A binder for this site on methyltransferase-like protein 5 from Oligohymenophorea must cover hydrophobic side chains in strands and loops while accommodating the charged and polar groups scattered among them. Burying the former is generally favorable, whereas burying the latter without a partner carries a cost. This document describes structures and binding outcomes that were computed, none of them measured in an assay.

Target sequence: MDNFDQGEKDKWILEQHLTPPNIAAQCLTQILDIEEDLETKIIGDFGCGTGMLTAGMIYIGARNVIGFEIDTKYAEISNNGLIEKFEDQSMFDIININLKQWNVKCKIFDIVVMNPPFGTKDEGIDSLFLEKAFQSCNGNVYSMHKSSTRKFLMKKAEQYKYEFILLKQIKFPLPKRFNKYHKKDIGYTDVDFILFKPKK

Starting nanobody sequence: EVQLAESGGGLVEPGGSLRLSCAASGRPDSILLMGWGRQAPGKQRELVATIDSNGDKNYVDSVKGRFTISRDNAKNTVYLQMNSLKPEDTAVYYCNAIVQFADGSKLFSWGQGTQVTVSS

Computed backbone of the complex, before any changes:
């Protein structure tokens, strides 16, 4: 993670709500402890942003990761960053698409990872991402959500026949205000890192 | 290993039509999804249409009502009928597939692409 030096730190600050490298590393360590044979699995990164989780999954052994991102600029940044980091570019694809438009109910992914928007004005967007993952994944879904939504998400998982397993609660930094002349206050929110496991 | 071979691209006037086809070869146990993506110069590859093993179809909004995806399971071939073509449809069109092998492993493959150019 030291590879994300000064320029990327500035980019991270400007692009609030993206997954910080240290938090990504914690989550990826847990995924690595749980999952086997990552190299043979197709992995979806829903709302991949600048590609932090996509890159992380490749680092821990995945070889087929597809990132989905609605923002054209983030999709471009993600793809370019991954091309710069990895020689074998067949290990990833970044697709610029609105997940609301994607109604694929075939179980094409073996694993889905995501850090969907939280605290957004689009209420239920995180729930929509989960529904899309449950409909298209035949294996584990790993996601970050505000801890305040835990009970609602447990009910959603039950509806789709998924087990809700809280892996870790994380203090997630959310800059409350950024001002280039003024040191910003860093607030924290409690975020659940959750494994949604399909019931047999 | 699965190989995807696209055909049917070309130069067409605005308002015209083209039909793309893509044949899958190799020996996958099953083909879970077939589809089309496209990439214009300097842009990200975008998904255009998909059709799953149940015959369920999905399209991005920009092509709905103009493009139709279909699949011939006997030939492991997917088609994209493109009508009412516009200059903004100009791109290299890539076939894609998600396949599953007998050992349970899955692979996402893209073809080599076929150029579609819409110009007056």
């Amino acid at each position: 993670m030291d590879n994300f030096d000064q320029g990327e730190k500035d980019k991270w600050i400007l692009e609030q709500h993206l997954t910080p490298p240290n938090i990504a590393a914690q989550c990826l360590t847990q995924i690595l402890d749980i999952e086997e044979d990552l190299e043979t699995k197709i992995i979806g990164d829903f709302g991949c942003g600048t590609g932090m989780l996509t890159a992380g999954m490749i680092y821990i052994g995945a070889r087929n990761v597809i990132g989905f991102e609605i923002d054209t600029k983030y999709a471009e940044i993600s793809n370019n960053g991954l091309i710069e980091k990895f020689e074998d570019q067949s290990m990833f694809d970044i697709i610029n698409i609105n997940l609301k438009q994607w109604n694929v109910k075939c179980k094409i992914f073996d694993i889905v990872v995501m850090n969907p928007p939280f605290g957004t004005k689009d209420e239920g967007i995180d729930s929509l991402f989960l529904e899309k993952a449950f409909q298209s994944c035949n294996g584990n879904v790993y996601s970050m959500h505000k801890s305040s939504t835990r009970k609602f998400l447990m009910k959603k998982a039950e509806q789709y026949k998924y087990e809700f397993i809280l892996l870790k609660q994380i203090k997630f930094p959310l800059p409350k205000r950024f001002n280039k002349y003024h040191k910003k206050d860093i607030g924290y929110t409690d975020v659940d890192f959750i494994l949604f496991k399909p019931k047999k | 290993e699965v190989q995807l071979a696209e055909s049917g691209g070309g130069l067409v006037e605005p308002g015209g039509s083209l039909r793309l086809s893509c044949a899958a070869s190799g020996r996958p146990d099953s083909i879970l999804l077939m589809g089309w993506g496209r990439q214009a110069p300097g842009k990200q590859r975008e998904l255009v249409a998909t059709i799953d093993s149940n015959g369920d179809k999905n399209y991005v909004d920009s092509v709905k009502g103009r493009f139709t995806i279909s699949r011939d399971n006997a030939k492991n071939t997917v088609y994209l009928q493109m009508n009412s073509l516009k200059p903004e449809d100009t791109a290299v069109y890539y076939c894609n597939a998600i396949v599953q092998f007998a050992d349970g492993s899955k692979l996402f493959s893209w073809g080599q692409g076929t150029q579609v150019t819409v110009s007056s």

Residues are numbered sequentially along each chain, not by an antibody convention. The nanobody met the target with all three complementarity-determining loops (CDRs) and part of its framework. Each design was made from, and compared with, the working design, meaning the best up to that point.

The first design had isoleucine in place of Leu107, a CDR3 residue that only grazed target Ile42 and Asn64. The substitution was predicted to be tolerated, with no gain, and was not kept. Isoleucine merely brushed Ile42, suggesting that this side chain contributed little.

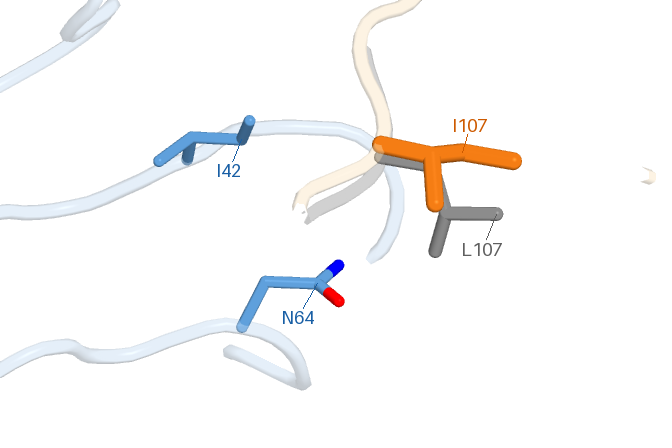
Isoleucine (orange) in place of binder Leu107 (gray), with target Ile42 and Asn64 (blue). Only one of the repeated predictions is pictured each time, with dashes for its possible hydrogen bonds; the text follows the consensus of the predictions, so the two can differ.

Methionine was then put in place of Asp52 in CDR2, which lay against target Cys106. This was expected to reduce affinity sharply. Methionine reached target Val104 as well as Cys106, but binder Leu33 lost target Ile108. The longer, nonpolar chain may have disturbed neighboring packing.

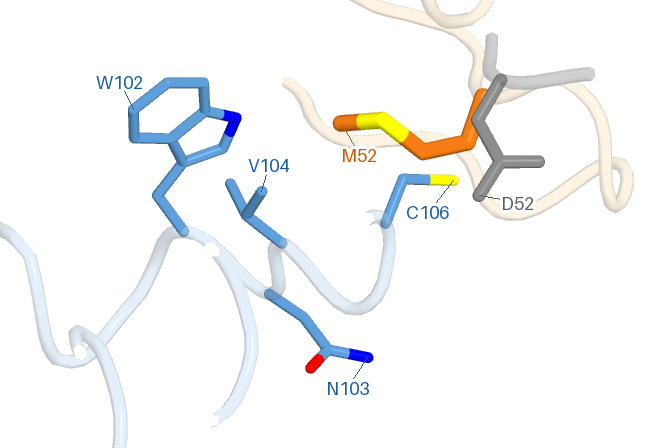
Methionine in place of binder Asp52, with target Trp102, Asn103, Val104 and Cys106.

Another design carried proline in place of Leu107, at the margin of target Ile42 and Asn64. It was predicted to be severely damaging, and no reliable binding arrangement emerged. Proline restricts the backbone and lacks an amide hydrogen, so it probably distorted CDR3.

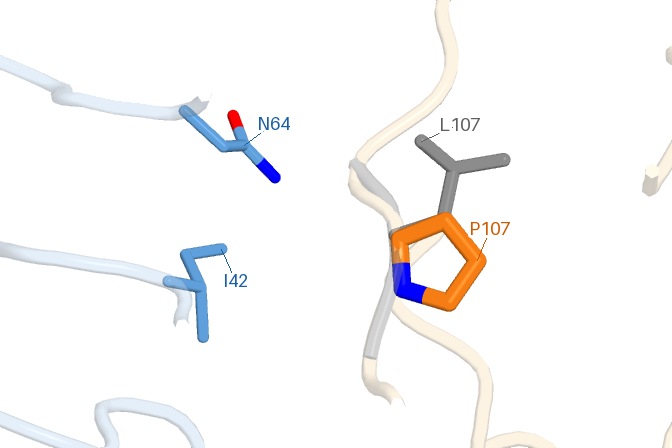
Proline in place of binder Leu107, with target Ile42 and Asn64.

In CDR3, methionine was tried in place of Ile98, which contacted target Ile108. Expected affinity was essentially unchanged, and the working design stood. Methionine extended the contact to target Ile42, and binder Asn58 met target Trp102, without evident benefit.

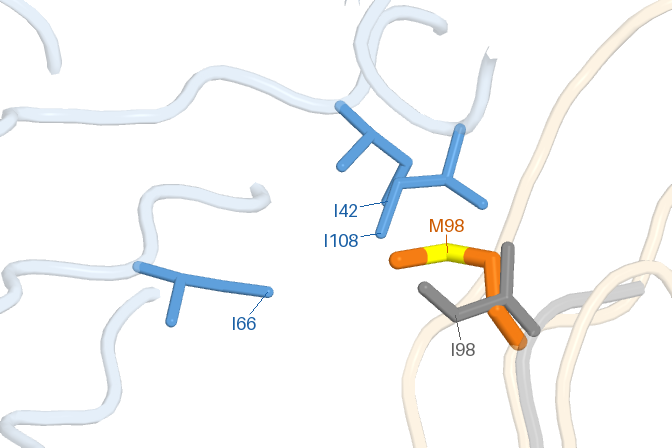
Methionine in place of binder Ile98, with target Ile42, Ile66 and Ile108.

Phenylalanine in place of Leu107 put an aromatic ring where leucine had skimmed target Ile42 and Asn64. This was predicted to be tolerated but no improvement. The ring touched the same residues just as lightly, implying that backbone shape mattered more here than side-chain size.

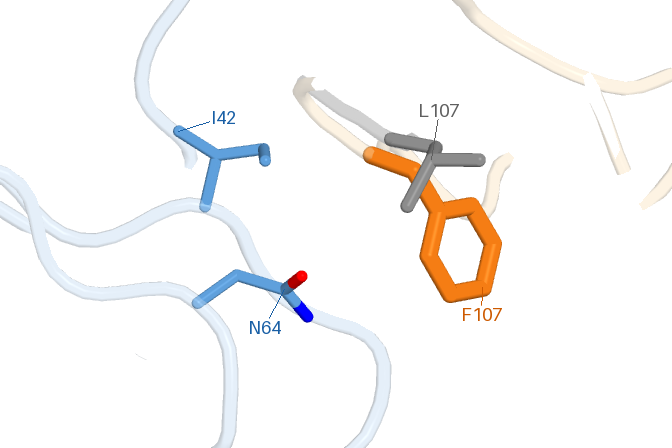
Phenylalanine in place of binder Leu107, with target Ile42 and Asn64.

The next design had tyrosine in place of Ser105, a CDR3 residue in faint contact with target Thr40. The substitution was expected to reduce affinity. Tyrosine settled against Thr40, while binder Leu33 gained target Val104 and binder Phe108 gained target Asp93. These added contacts did not explain the loss.

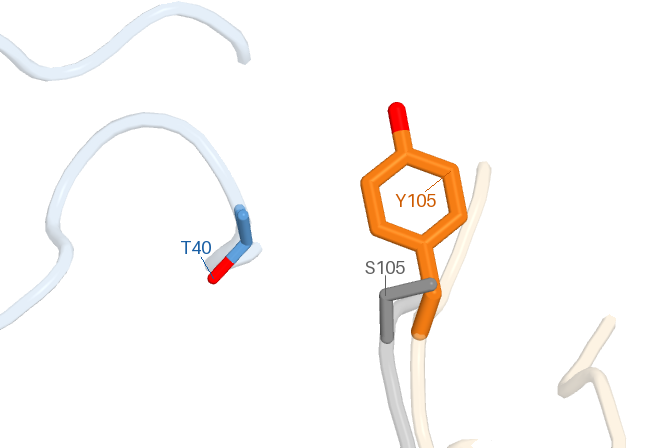
Tyrosine in place of binder Ser105, with target Thr40.

In CDR1, methionine was introduced in place of Leu32, which lightly touched target Cys106, Lys107 and Ile108. The prediction was neutral, and leucine was retained. Methionine pressed against Cys106 and Ile108, and binder Phe108 gained target Asp93 and Ile95, but binder Leu33 lost Ile108. The changes may have offset one another.

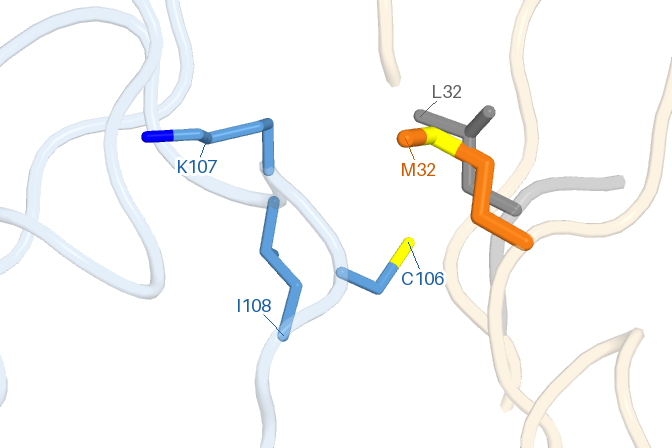
Methionine in place of binder Leu32, with target Cys106, Lys107 and Ile108.

Aspartate in place of Leu32 brought a charge to the same loose contact with target Cys106, Lys107 and Ile108. It was predicted to be damaging. Aspartate only grazed Cys106 and formed no salt bridge with Lys107, although binder Leu33 gained Cys106 and binder Thr50 gained target Trp102. A carboxylate probably suited this largely nonpolar patch less well than leucine or methionine.

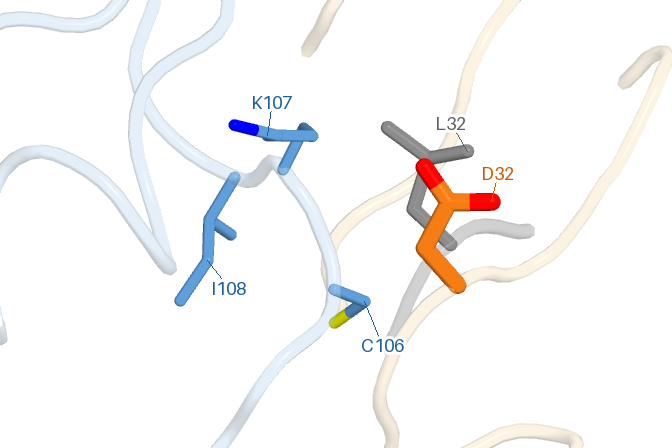
Aspartate in place of binder Leu32, with target Cys106, Lys107 and Ile108.

Tyrosine was put in place of Asn58, a CDR2 residue that lay against target Asn103 and hydrogen-bonded to its backbone. This was expected to enhance affinity, and it entered the working design. The ring rested on target Ile97, Gln101 and Trp102, and this broader packing probably outweighed the lost bond. Binder Thr50 and Asp52 also gained hydrogen bonds to Trp102 and the target Lys105 backbone, respectively, and binder Leu32 closed on target Ile108.

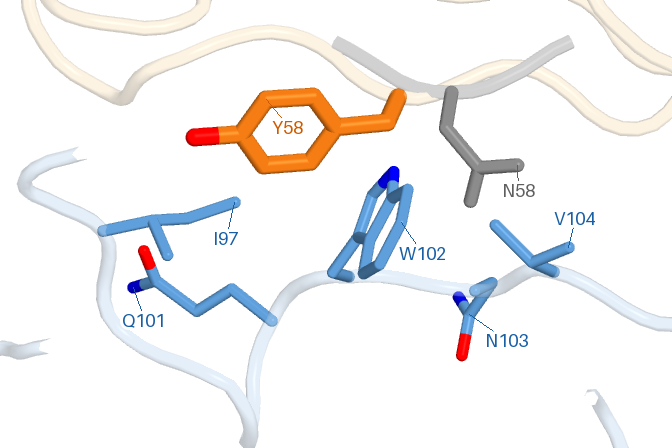
Tyrosine in place of binder Asn58, with target Ile97, Gln101, Trp102 and Asn103.

With Tyr58 present, methionine was again tried in place of Ile98, the neighbor of target Ile108. The substitution was predicted to be advantageous and was carried forward. Methionine spanned target Ile42 and Ile108 as before, while binder Phe108 lost target Asp93. The contacts did not explain the different outcome, though Tyr58 may have seated the binder so that the longer reach counted.

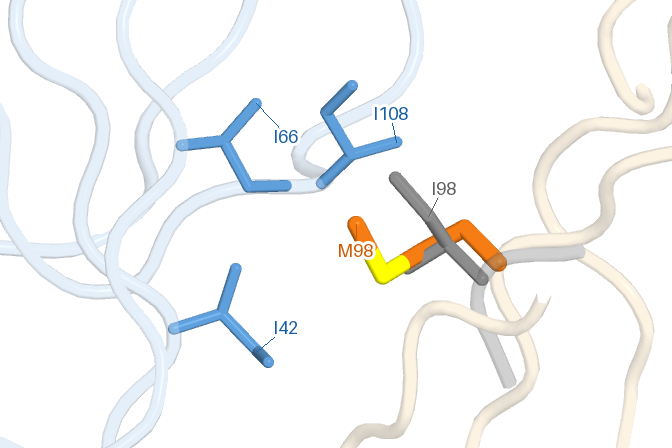
Methionine in place of binder Ile98, with target Ile42, Ile66 and Ile108.

Threonine in place of Leu33 altered a CDR1 residue that lay against target Ile108. A large reduction in affinity was expected. Threonine made only glancing contact with target Val104, Cys106 and Ile108, and was probably too short and polar to fill the space.

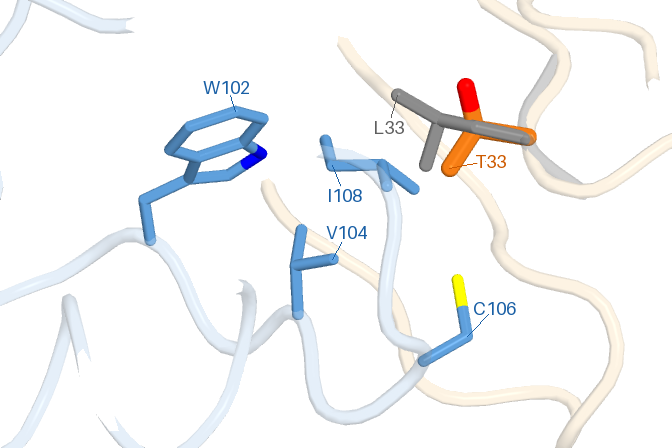
Threonine in place of binder Leu33, with target Trp102, Val104, Cys106 and Ile108.

Isoleucine was then tried in place of Lys106 in CDR3. The lysine lay along target Ile42, Ile108 and Asp110, formed a salt bridge with Asp110, and hydrogen-bonded to target Asn138 and the target Lys107 backbone. The substitution was predicted to be highly damaging. The nanobody adopted a different pose, with isoleucine against target Pro21 and Met52, suggesting that the lysine had anchored the original one.

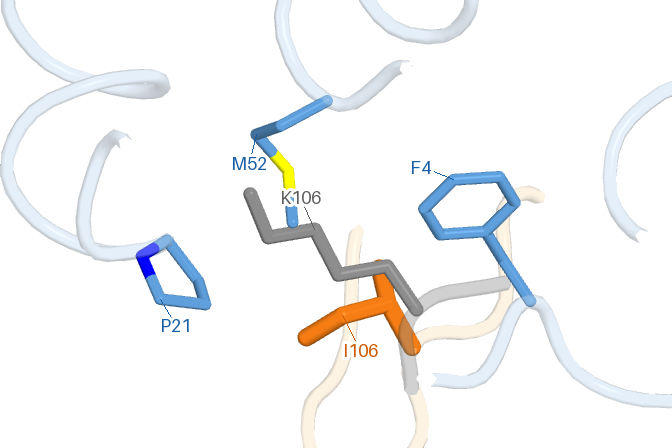
Isoleucine in place of binder Lys106, with target Phe4, Pro21 and Met52 and the old binder laid onto the new pose.

Leucine in place of Met98 changed the side chain spanning target Ile42 and Ile108. Affinity was expected to fall steeply. Leucine held only Ile108, binder Leu32 lost that residue, and binder Lys106 lost its bond to target Asn138. Isoleucine had also missed Ile42, so leucine's branching may have added a further penalty by unsettling its neighbors.

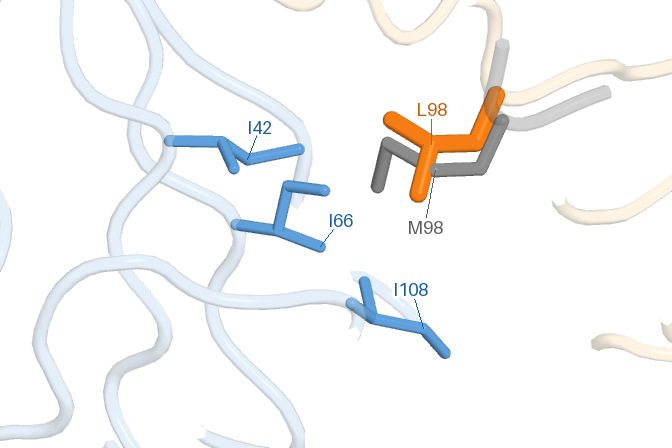
Leucine in place of binder Met98, with target Ile42, Ile66 and Ile108.

A further design had tyrosine in place of Lys106, the partner of target Asp110, Asn138 and the Lys107 backbone. Severe damage was predicted, and no dependable pose was found. Tyrosine can donate a hydrogen bond but, like isoleucine, lacks the positive charge and flexible chain that this position appeared to need.

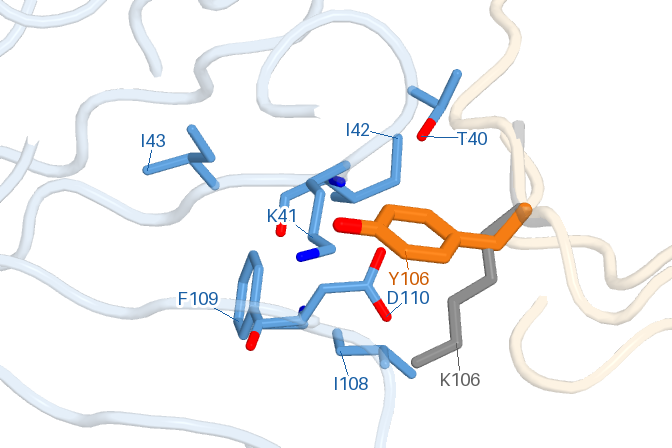
Tyrosine in place of binder Lys106, laid onto the earlier pose, with target residues including Ile42, Ile108 and Asp110.

In CDR2, glycine was put in place of Lys57, which just brushed target Asn103. This was expected to reduce affinity greatly. Glycine made no persistent target contact, and binder Lys106 lost its bond to target Asn138. So light a contact hardly accounted for the effect, but glycine may have loosened the backbone beside binder Tyr58.

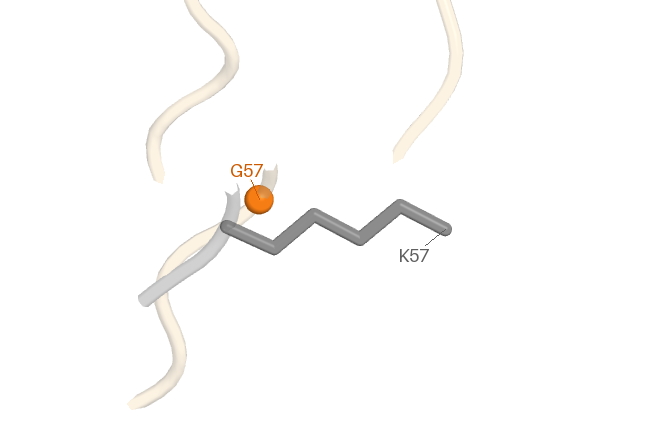
Glycine in place of binder Lys57, with no target residue close enough to be drawn.

Tryptophan in place of Phe108 enlarged a CDR3 ring that lay on target Ile66 and Ile95. The substitution was predicted to be advantageous and joined the working design. Tryptophan kept both contacts and hydrogen-bonded to target Asp93, while binder Leu33 gained target Val104. The indole probably suited a hydrophobic patch edged by a carboxylate, since it supplies a donor that phenylalanine lacks.

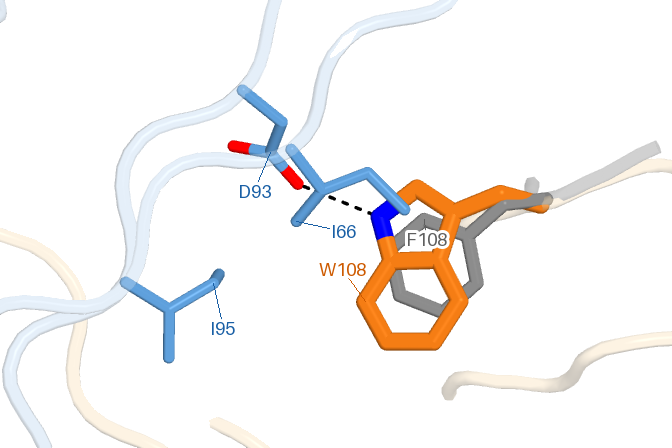
Tryptophan in place of binder Phe108, with target Ile66, Asp93 and Ile95.

Phenylalanine was tried in place of Leu33, which now contacted target Val104 and Ile108. The design was expected to have reduced affinity. The ring met target Trp102 instead of either residue, and binder Trp110 gained packing against target Asp93. Taken with the threonine result, this suggested a space best fitted by a medium-sized aliphatic chain.

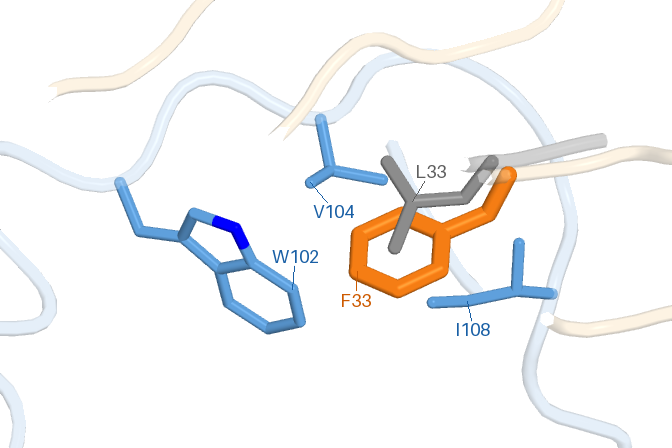
Phenylalanine in place of binder Leu33, with target Trp102, Val104 and Ile108.

The best design overall carried tyrosine in place of Asn58, methionine in place of Ile98 and tryptophan in place of Phe108. It was expected to have much greater affinity than the starting nanobody, and its interface was modelled with confidence.

Final nanobody sequence: EVQLAESGGGLVEPGGSLRLSCAASGRPDSILLMGWGRQAPGKQRELVATIDSNGDKYYVDSVKGRFTISRDNAKNTVYLQMNSLKPEDTAVYYCNAMVQFADGSKLWSWGQGTQVTVSS

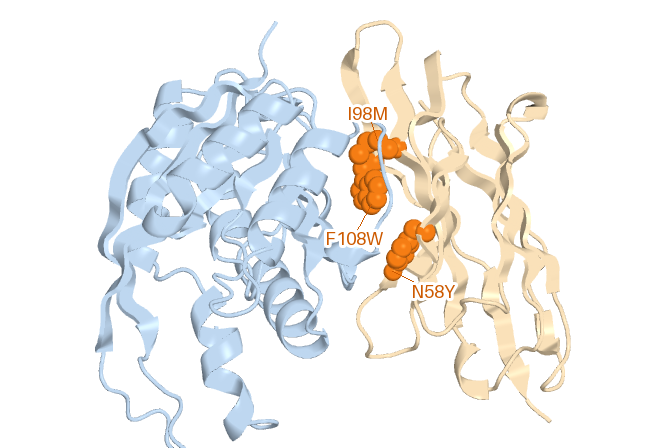
The final complex, with the target pale blue, the binder pale orange and the side chains that differ from the start as orange spheres.

The predictions favored a binder that covered the hydrophobic patches and paired the polar groups at their edges. On the binder, they favored lysine at 106 for target Asp110 and Asn138, tyrosine at 58 against target Ile97, Gln101 and Trp102, and tryptophan at 108 over target Ile66 and Ile95, bonded to Asp93. Target Ile108 was best served by leucine at binder position 33, a nonpolar chain at 32 and, with Tyr58 present, methionine at 98 reaching to target Ile42. Binder Asp52 supplied a hydrogen bond to the target backbone, while framework Gln44, Leu47, Asp61 and Trp110 made contacts that were not tested by substitution.

The predictions disfavored uncharged replacements at binder position 106, smaller polar or larger aromatic residues at 33, aspartate at 32, methionine at 52, leucine at 98 and tyrosine at 105. They also argued against proline at 107 and glycine at 57, where backbone shape probably mattered despite little direct contact with the target.